The target is an ABM domain-containing protein from Alteromonadales.

Target sequence: MQVLELVTFKAKAGTSHEKIIELNELVMEKVKEFQGFIYRSLCYQSTNQSWIDVVYWQDEASAKLAQEQFMQSEVCQQLMSVIDVESTQLQHADILLSSCTQESEQSG

Starting minibinder sequence: SLEELKEEVKEEVREAKKKGVKKKRIRVPLPKEDGDDDGKEHGIIVDFQNKTLIPYMGPPFKWPSPEHKEFFSELKRDLYEILQ

Backbone model:
Amino acid sequence: MQVLELVTFKAKAGTSHEKIIELNELVMEKVKEFQGFIYRSLCYQSTNQSWIDVVYWQDEASAKLAQEQFMQSEVCQQLMSVIDVESTQLQHADILLSSCTQESEQSG
Amino acid sequence: SLEELKEEVKEEVREAKKKGVKKKRIRVPLPKEDGDDDGKEHGIIVDFQNKTLIPYMGPPFKWPSPEHKEFFSELKRDLYEILQ
């Protein structure tokens, strides 16, 4: 089952939007090479000053493996130095319908 | 030892899951290999509401020894089983 990975976080005080975007451009280049990667969109909510990272994976195992691989990277260290980890939320959900993915399964 | 730490963390998470109905998440600090071990810069957030693990690391993060890498992988796998 293809899965949504939804991450929300706030930046540490004093961190510019440009810095978050710059680091996440580097993240994008690494993440798109991971097994099972489908799609990613980074968003920002100005009303509550929160970042939203939306990623689609081929399955939940791919998402978990990607986290393991990402933690080995230098860009992960740089990103974690500018985000408020206490504010971070991570959720997974099954993708049941999406215009940016293939139909996931055939009924038997 | 790392094995003792792993079992202590798993038990802490089991107890929090059973008794921490109001607590949505706990922060589990873990030691860094390089000696500064107050646990604030490296660890895992266990999210009971979303049933996810959010690892965190303070800079500079140095890759642990193969022993610590295995410890992290095993601990995360076991914690996901507990979260089920």
């Amino acid at each position: 089952m293809q899965v949504l990975e939804l991450v929300t976080f706030k930046a540490k005080a004093g961190t510019s939007h440009e810095k978050i975007i710059e680091l996440n451009e580097l993240v994008m280049e690494k993440v798109k090479e991971f097994q099972g990667f489908i799609y990613r969109s980074l968003c920002y909510q100005s009303t509550n000053q929160s970042w939203i990272d939306v990623v689609y994976w081929q399955d939940e195992a791919s998402a978990k493996l990607a986290q393991e691989q990402f933690m080995q990277s230098e860009v992960c260290q740089q990103l974690m130095s500018v985000i408020d980890v206490e504010s971070t939320q991570l959720q997974h959900a099954d993708i049941l319908l999406s215009s940016c993915t293939q139909e996931s399964e055939q009924s038997g | 030892s790392l094995e003792e730490l792993k079992e202590e963390v798993k038990e802490e998470v089991r107890e929090a899951k059973k008794k921490g109905v109001k607590k949505k998440r706990i922060r589990v600090p873990l030691p860094k290999e390089d000696g500064d071990d107050d646990g604030k810069e490296h660890g895992i957030i266990v999210d009971f509401q979303n049933k996810t693990l959010i690892p965190y690391m303070g800079p500079p993060f140095k890759w642990p020894s193969p022993e610590h890498k295995e410890f992290f992988s095993e601990l995360k796998r076991d914690l996901y089983e507990i979260l089920q």

All structures, and all judgments of whether a mutation strengthens, weakens or preserves binding, are computed rather than measured.

## Design 1: Pro60Gly

Pro60Gly gives a large predicted loss, and the complex can no longer be modelled reliably. Binder Pro60 lies in a loop without lasting target contact, so contacts do not explain the result. Flexible glycine may loosen a loop that proline holds in shape.

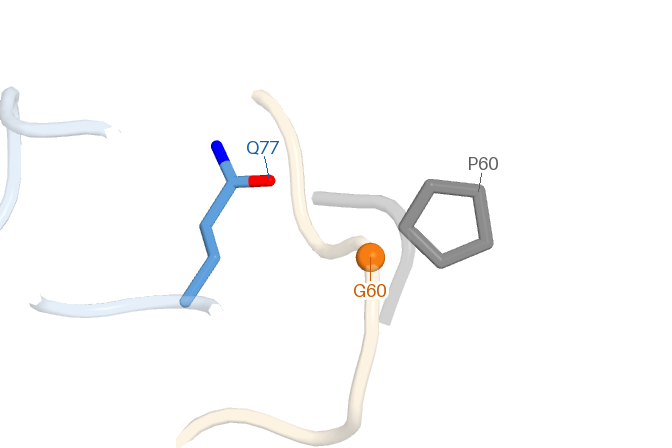
Pro60Gly is overlaid on the parent's pose near target Gln77, with the old side chain gray, the new one orange and target residues blue. Only one of the repeated predictions is pictured each time, with dashes for its possible hydrogen bonds; the discussion ignores those that don't recur across predictions.

## Design 2: Thr52Met

With Thr52Met, the binder is predicted to bind far worse. Thr52, on its third strand, rests against target Leu90 and hydrogen-bonds to that residue's backbone. Methionine yields no dependable placement, plausibly because it is longer and lacks the hydroxyl suited to pairing with a target strand.

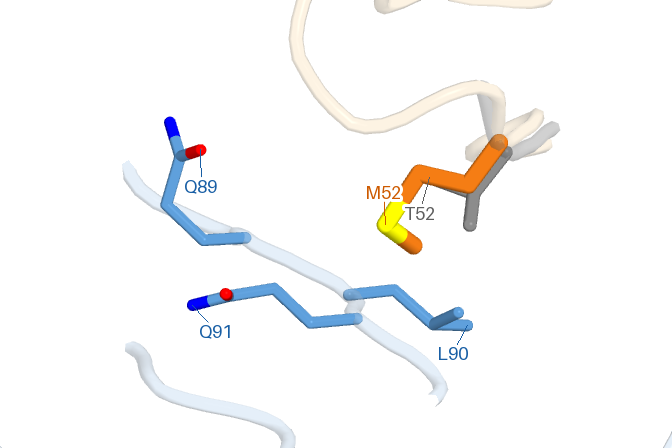
Thr52Met is overlaid on the parent's pose beside target Gln89, Leu90 and Gln91.

## Design 3: Tyr56Phe and Lys76Leu

Tyr56Phe and Lys76Leu together give a large predicted gain. On the binder's third strand, Phe56 keeps tyrosine's contact with target Val85. On its second helix, Leu76 still lies against target Glu68 but gives up lysine's salt bridge.

Binder Met57 replaces Phe61 in packing against target Gln77, binder Pro59 reaches target Met80, and binder Arg25 gains a hydrogen bond to target Gln89. Less polar side chains may seat the binder better, though neither mutation can be credited alone. This design becomes the parent sequence.

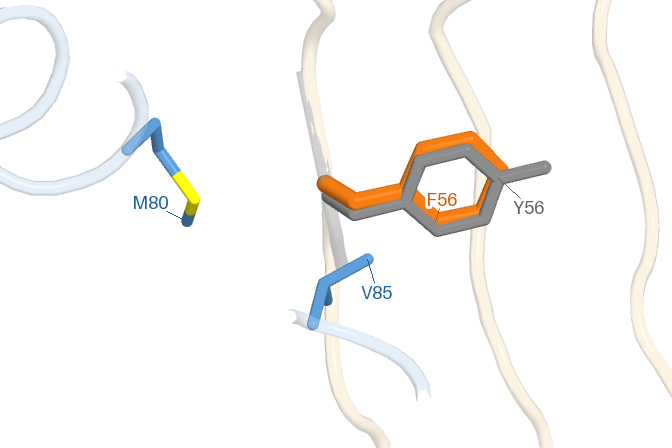
Tyr56Phe is shown with target Met80 and Val85.

## Design 4: Phe61Asn and Ser73Gln

The pair Phe61Asn and Ser73Gln is predicted to bind worse. Binder loop residue 61 loses its backbone hydrogen bond to target Gln77. On the binder's second helix, Gln73 still touches target Glu68 but lacks serine's hydrogen bond to target Gln72. Binder Pro59 also leaves target Met80 and Ser81. Either mutation could be responsible.

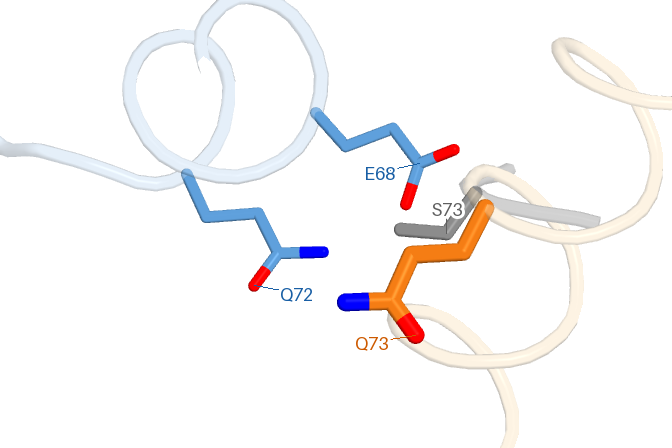
Ser73Gln is shown with target Glu68 and Gln72.

## Design 5: Trp63Asn and Gln84Tyr

A large predicted loss follows Trp63Asn and Gln84Tyr. Binder loop residue Trp63 only grazes target Met71, Gln72 and Gln77, as the terminal Gln84 does target Lys64, and neither replacement holds a contact. Binder Ser73 gains a hydrogen bond to target Glu68, but binder Met57 leaves target Gln77 and binder Pro59 leaves target Met80 and Ser81. Tryptophan may support the loop, although its effect is not isolated.

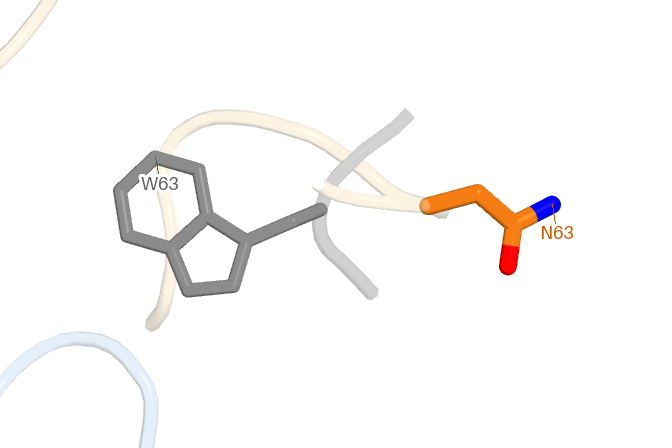
Trp63Asn is shown with the old binder overlaid on the new pose and no target residue close enough to draw.

## Design 6: Ile45Leu and Leu53Gln

Combining Ile45Leu with Leu53Gln produces a design predicted to bind much worse. On the binder's second strand, isoleucine's packing against target Val85 fades to a glancing contact. On the third, residue 53 loses its backbone hydrogen bond to target Gln67, and binder Pro59 also leaves target Met80. Either change in side-chain shape may shift the strands.

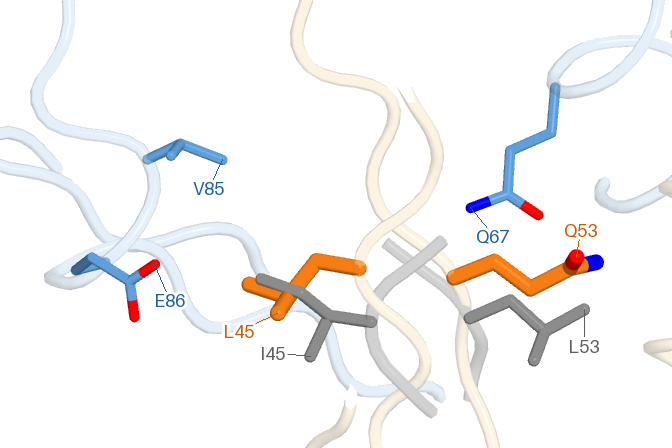
Leu53Gln and Ile45Leu are shown with target Gln67, Val85 and Glu86.

## Design 7: His42Ile

His42Ile is predicted to bind better. Histidine, on the binder's second strand, has no persistent target contact, whereas isoleucine meets target Met71, and binder Phe56 now reaches target Met80. Binder Arg25 takes over Arg27's salt bridge to target Glu86, giving up hydrogen bonds to target Thr88 and Gln89. Added hydrophobic contact with the methionines probably outweighs these losses. The design becomes the parent sequence.

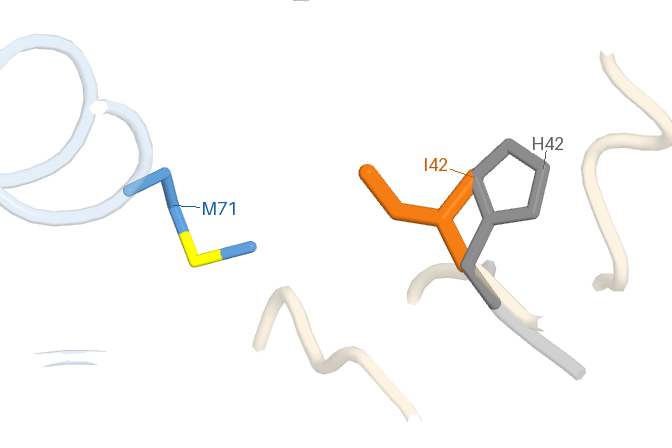
His42Ile is shown with target Met71.

## Design 8: Ile54Gln and Tyr80Gln

Ile54Gln with Tyr80Gln brings a large predicted loss and no reliable model of the complex. In the parent sequence, third-strand Ile54 lies across target Thr88, Gln89 and Leu90. Binder Tyr80, on the second helix, leans on target Lys64 and hydrogen-bonds to target Gln67. Glutamine offers less nonpolar surface at both sites, but their contributions cannot be separated.

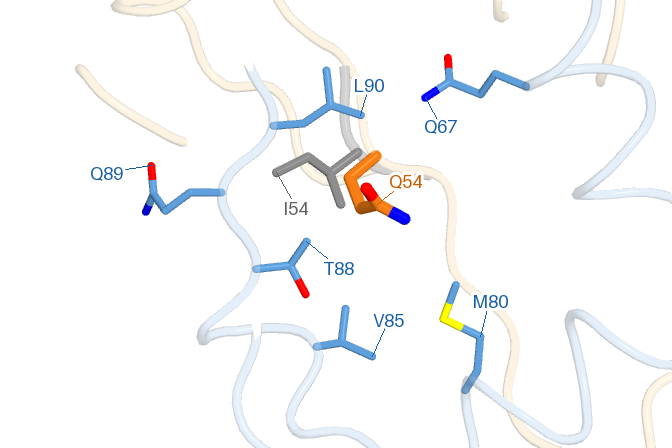
Ile54Gln is shown with target Gln67, Met80, Val85, Thr88, Gln89 and Leu90.

## Design 9: Ile54Thr

Ile54Thr alone is predicted to bind far worse. Threonine keeps the contact with target Thr88 but not those with Gln89 and Leu90, and binder Phe56 and Pro59 both leave target Met80. Threonine branches like isoleucine, so the loss suggests that the site also needs isoleucine's length and hydrophobicity.

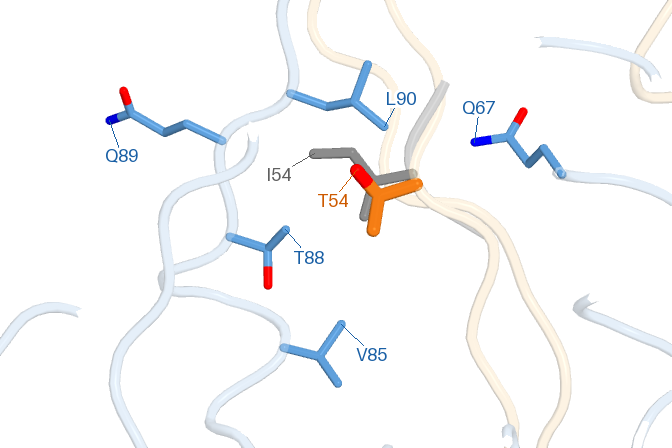
Ile54Thr is shown with target Gln67, Val85, Thr88, Gln89 and Leu90.

## Design 10: Phe56Leu

For Phe56Leu, the predicted loss is large. Phenylalanine spans target Met80 and Val85, while leucine reaches only Val85. Binder Ile45 also loses target Val85, and binder Met57 loses target Gln77 and Met80. Hydrophobicity alone seems insufficient here, and the broad ring may help seat its neighbours.

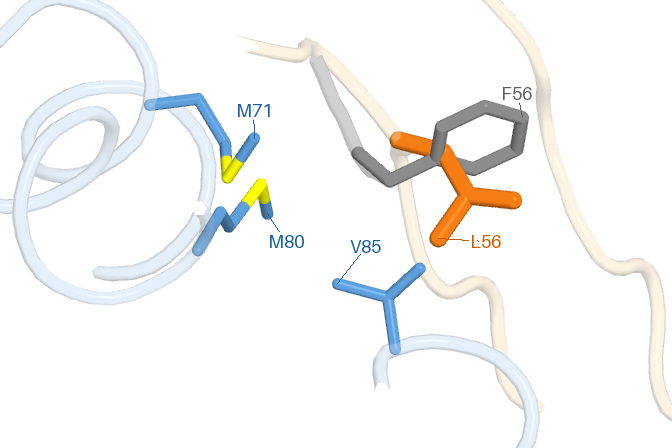
Phe56Leu is shown with target Met71, Met80 and Val85.

## Design 11: Gln84Tyr

On its own, Gln84Tyr is predicted to bind worse. Where the binder's terminal glutamine only brushes target Lys64, tyrosine lies against it and hydrogen-bonds to both it and target Glu60. However, binder Phe56 loses target Met80. New contacts at the edge may not compensate for poorer hydrophobic packing elsewhere.

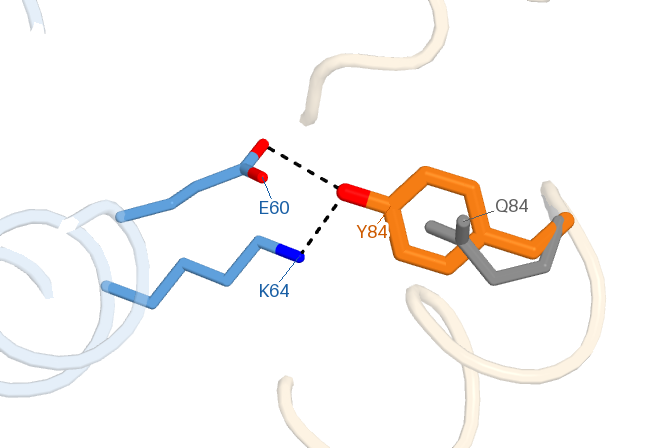
Gln84Tyr is shown with target Glu60 and Lys64.

## Design 12: Leu53Phe

Leu53Phe leads to a large predicted loss. Phenylalanine retains the backbone hydrogen bond to target Gln67 and adds packing against it, but binder Phe56, Met57 and Pro59 all disengage from target Met80. The ring may displace the strand. Together with the design containing glutamine here, this suggests that leucine's particular fit matters.

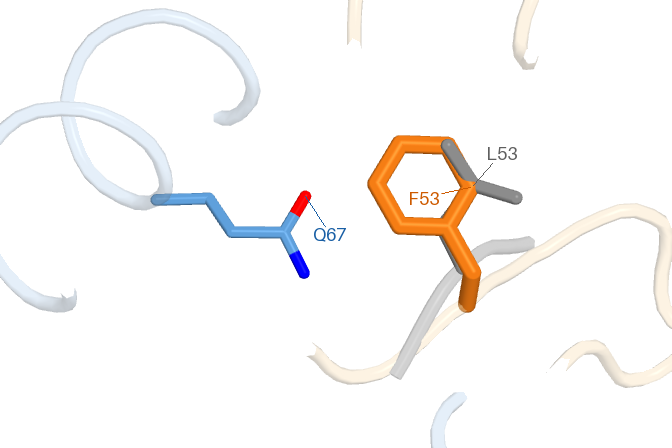
Leu53Phe is shown with target Gln67.

## Design 13: Phe61Leu

The Phe61Leu design is predicted to bind worse. The backbone hydrogen bond to target Gln77 survives, but binder Phe56 leaves target Met80, and binder Pro59 leaves target Met80 and Ser81. Pro59 also detaches in the design with Asn61, so the aromatic ring may help position this loop.

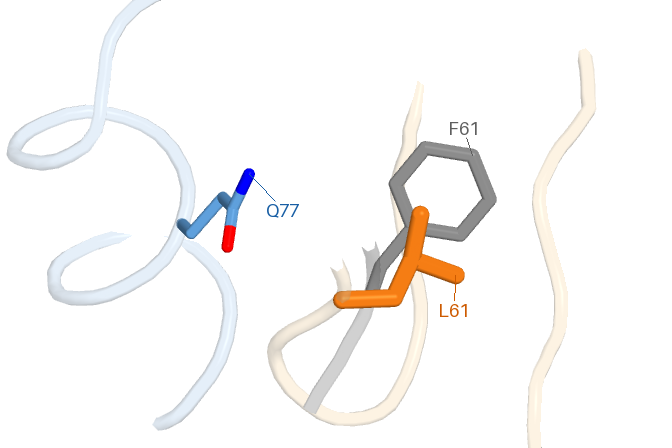
Phe61Leu is shown with target Gln77.

## Design 14: Ile42Arg

Ile42Arg results in a predicted loss. Arginine does not maintain the contact with target Met71, and binder Phe56 and Pro59 lose target Met80. Binder Arg27 takes back the salt bridge to target Glu86 from Arg25, which again bonds to the backbone of target Thr88. This largely reverses the effects of His42Ile, suggesting that Met71 prefers a nonpolar partner to either histidine or arginine.

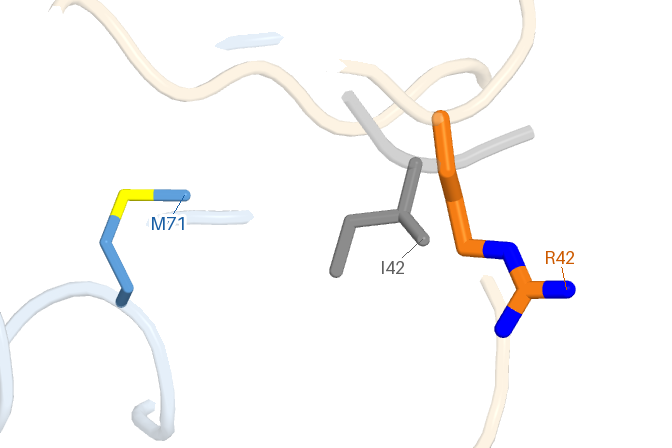
Ile42Arg is shown with target Met71.

## Design 15: Tyr80Pro

With Tyr80Pro, the design is predicted to bind much worse. Tyrosine's contacts with target Lys64 and Gln67 disappear. Binder Ile54 loses target Leu90, and binder Phe56 and Met57 lose target Met80, although binder Lys69 gains a hydrogen bond to target Gln72. Proline lacks a backbone hydrogen-bond donor, so distortion of the helix may compound the loss of the phenol group.

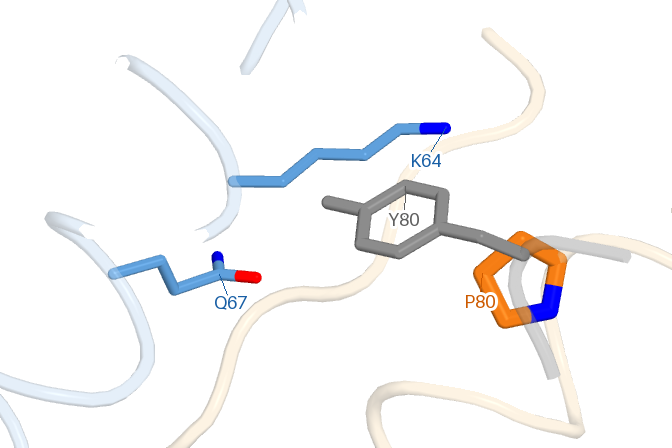
Tyr80Pro is shown with target Lys64 and Gln67.

## Design 16: Pro55Tyr

A large predicted loss accompanies Pro55Tyr, leaving the binder's placement uncertain. Pro55, on the third strand, nestles against Gln67 and Met71 of a target helix. Tyrosine is probably too bulky for this spot, and it also removes proline's constraint on the backbone.

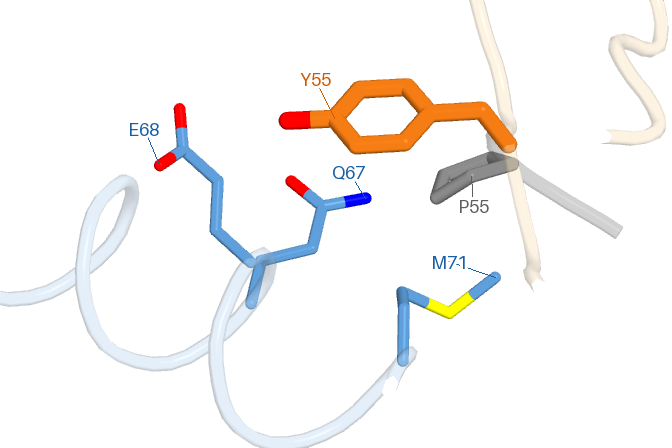
Pro55Tyr is shown with target Gln67, Glu68 and Met71.

## Design 17: Ile54Phe and Phe56His

Together, Ile54Phe and Phe56His are predicted to bind far worse. Binder Phe54 keeps target Thr88 but trades Gln89 and Leu90 for Met80 and Val85, while the more polar binder His56 retains only target Val85. Binder Pro59 and Ser73 lose their packing against target Met80 and Glu68, respectively. The mutations are not tested separately, but a ring at position 54 apparently cannot replace the original arrangement.

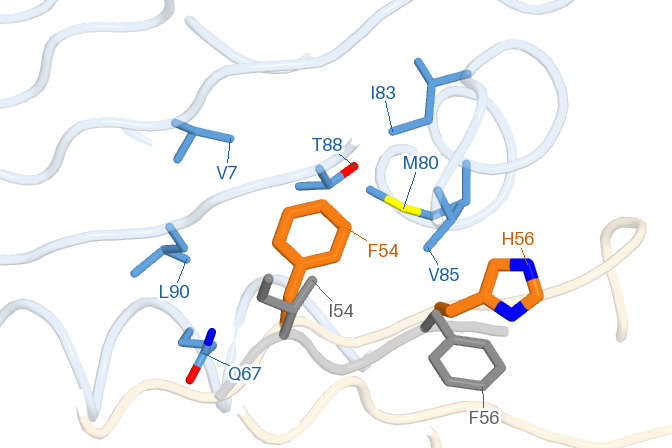
Ile54Phe and Phe56His are shown with target residues including Met80, Val85, Thr88 and Leu90.

## Final design and target preferences

Design 7, carrying His42Ile, Tyr56Phe and Lys76Leu, is the best overall. Its interface is modelled with confidence, and it is predicted to bind far better than the starting sequence.

Final sequence: SLEELKEEVKEEVREAKKKGVKKKRIRVPLPKEDGDDDGKEIGIIVDFQNKTLIPFMGPPFKWPSPEHKEFFSELLRDLYEILQ

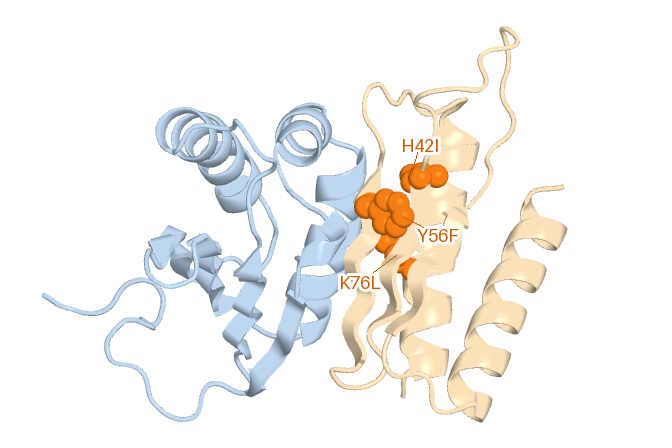
The final complex is shown with the target pale blue, the binder pale orange and side chains that differ from the start as orange spheres.

The predictions favor close hydrophobic packing around target Met71, Met80 and Val85. On the binder, this means a nonpolar residue such as isoleucine at 42, compact proline at 55 and phenylalanine at 56, supported by Ile45, Met57 and Pro59. Along the target strand, they favor a small hydrogen-bonding side chain at binder position 52 and isoleucine at 54. On the binder's helix, Tyr80 supplies a ring and hydroxyl for target Lys64 and Gln67. Leu76 is compatible with target Glu68, which still forms a salt bridge with binder Arg77.

The predictions also favor keeping binder Leu53, Pro60 and Phe61, which appear to position the contact surface. They disfavor polar residues at 42 and 54, a smaller side chain at 56, added bulk at 52, 53 or 55, and proline at 80. Reduced contact with target Met80 recurs among the predicted losses, even where a mutation gains contacts of its own.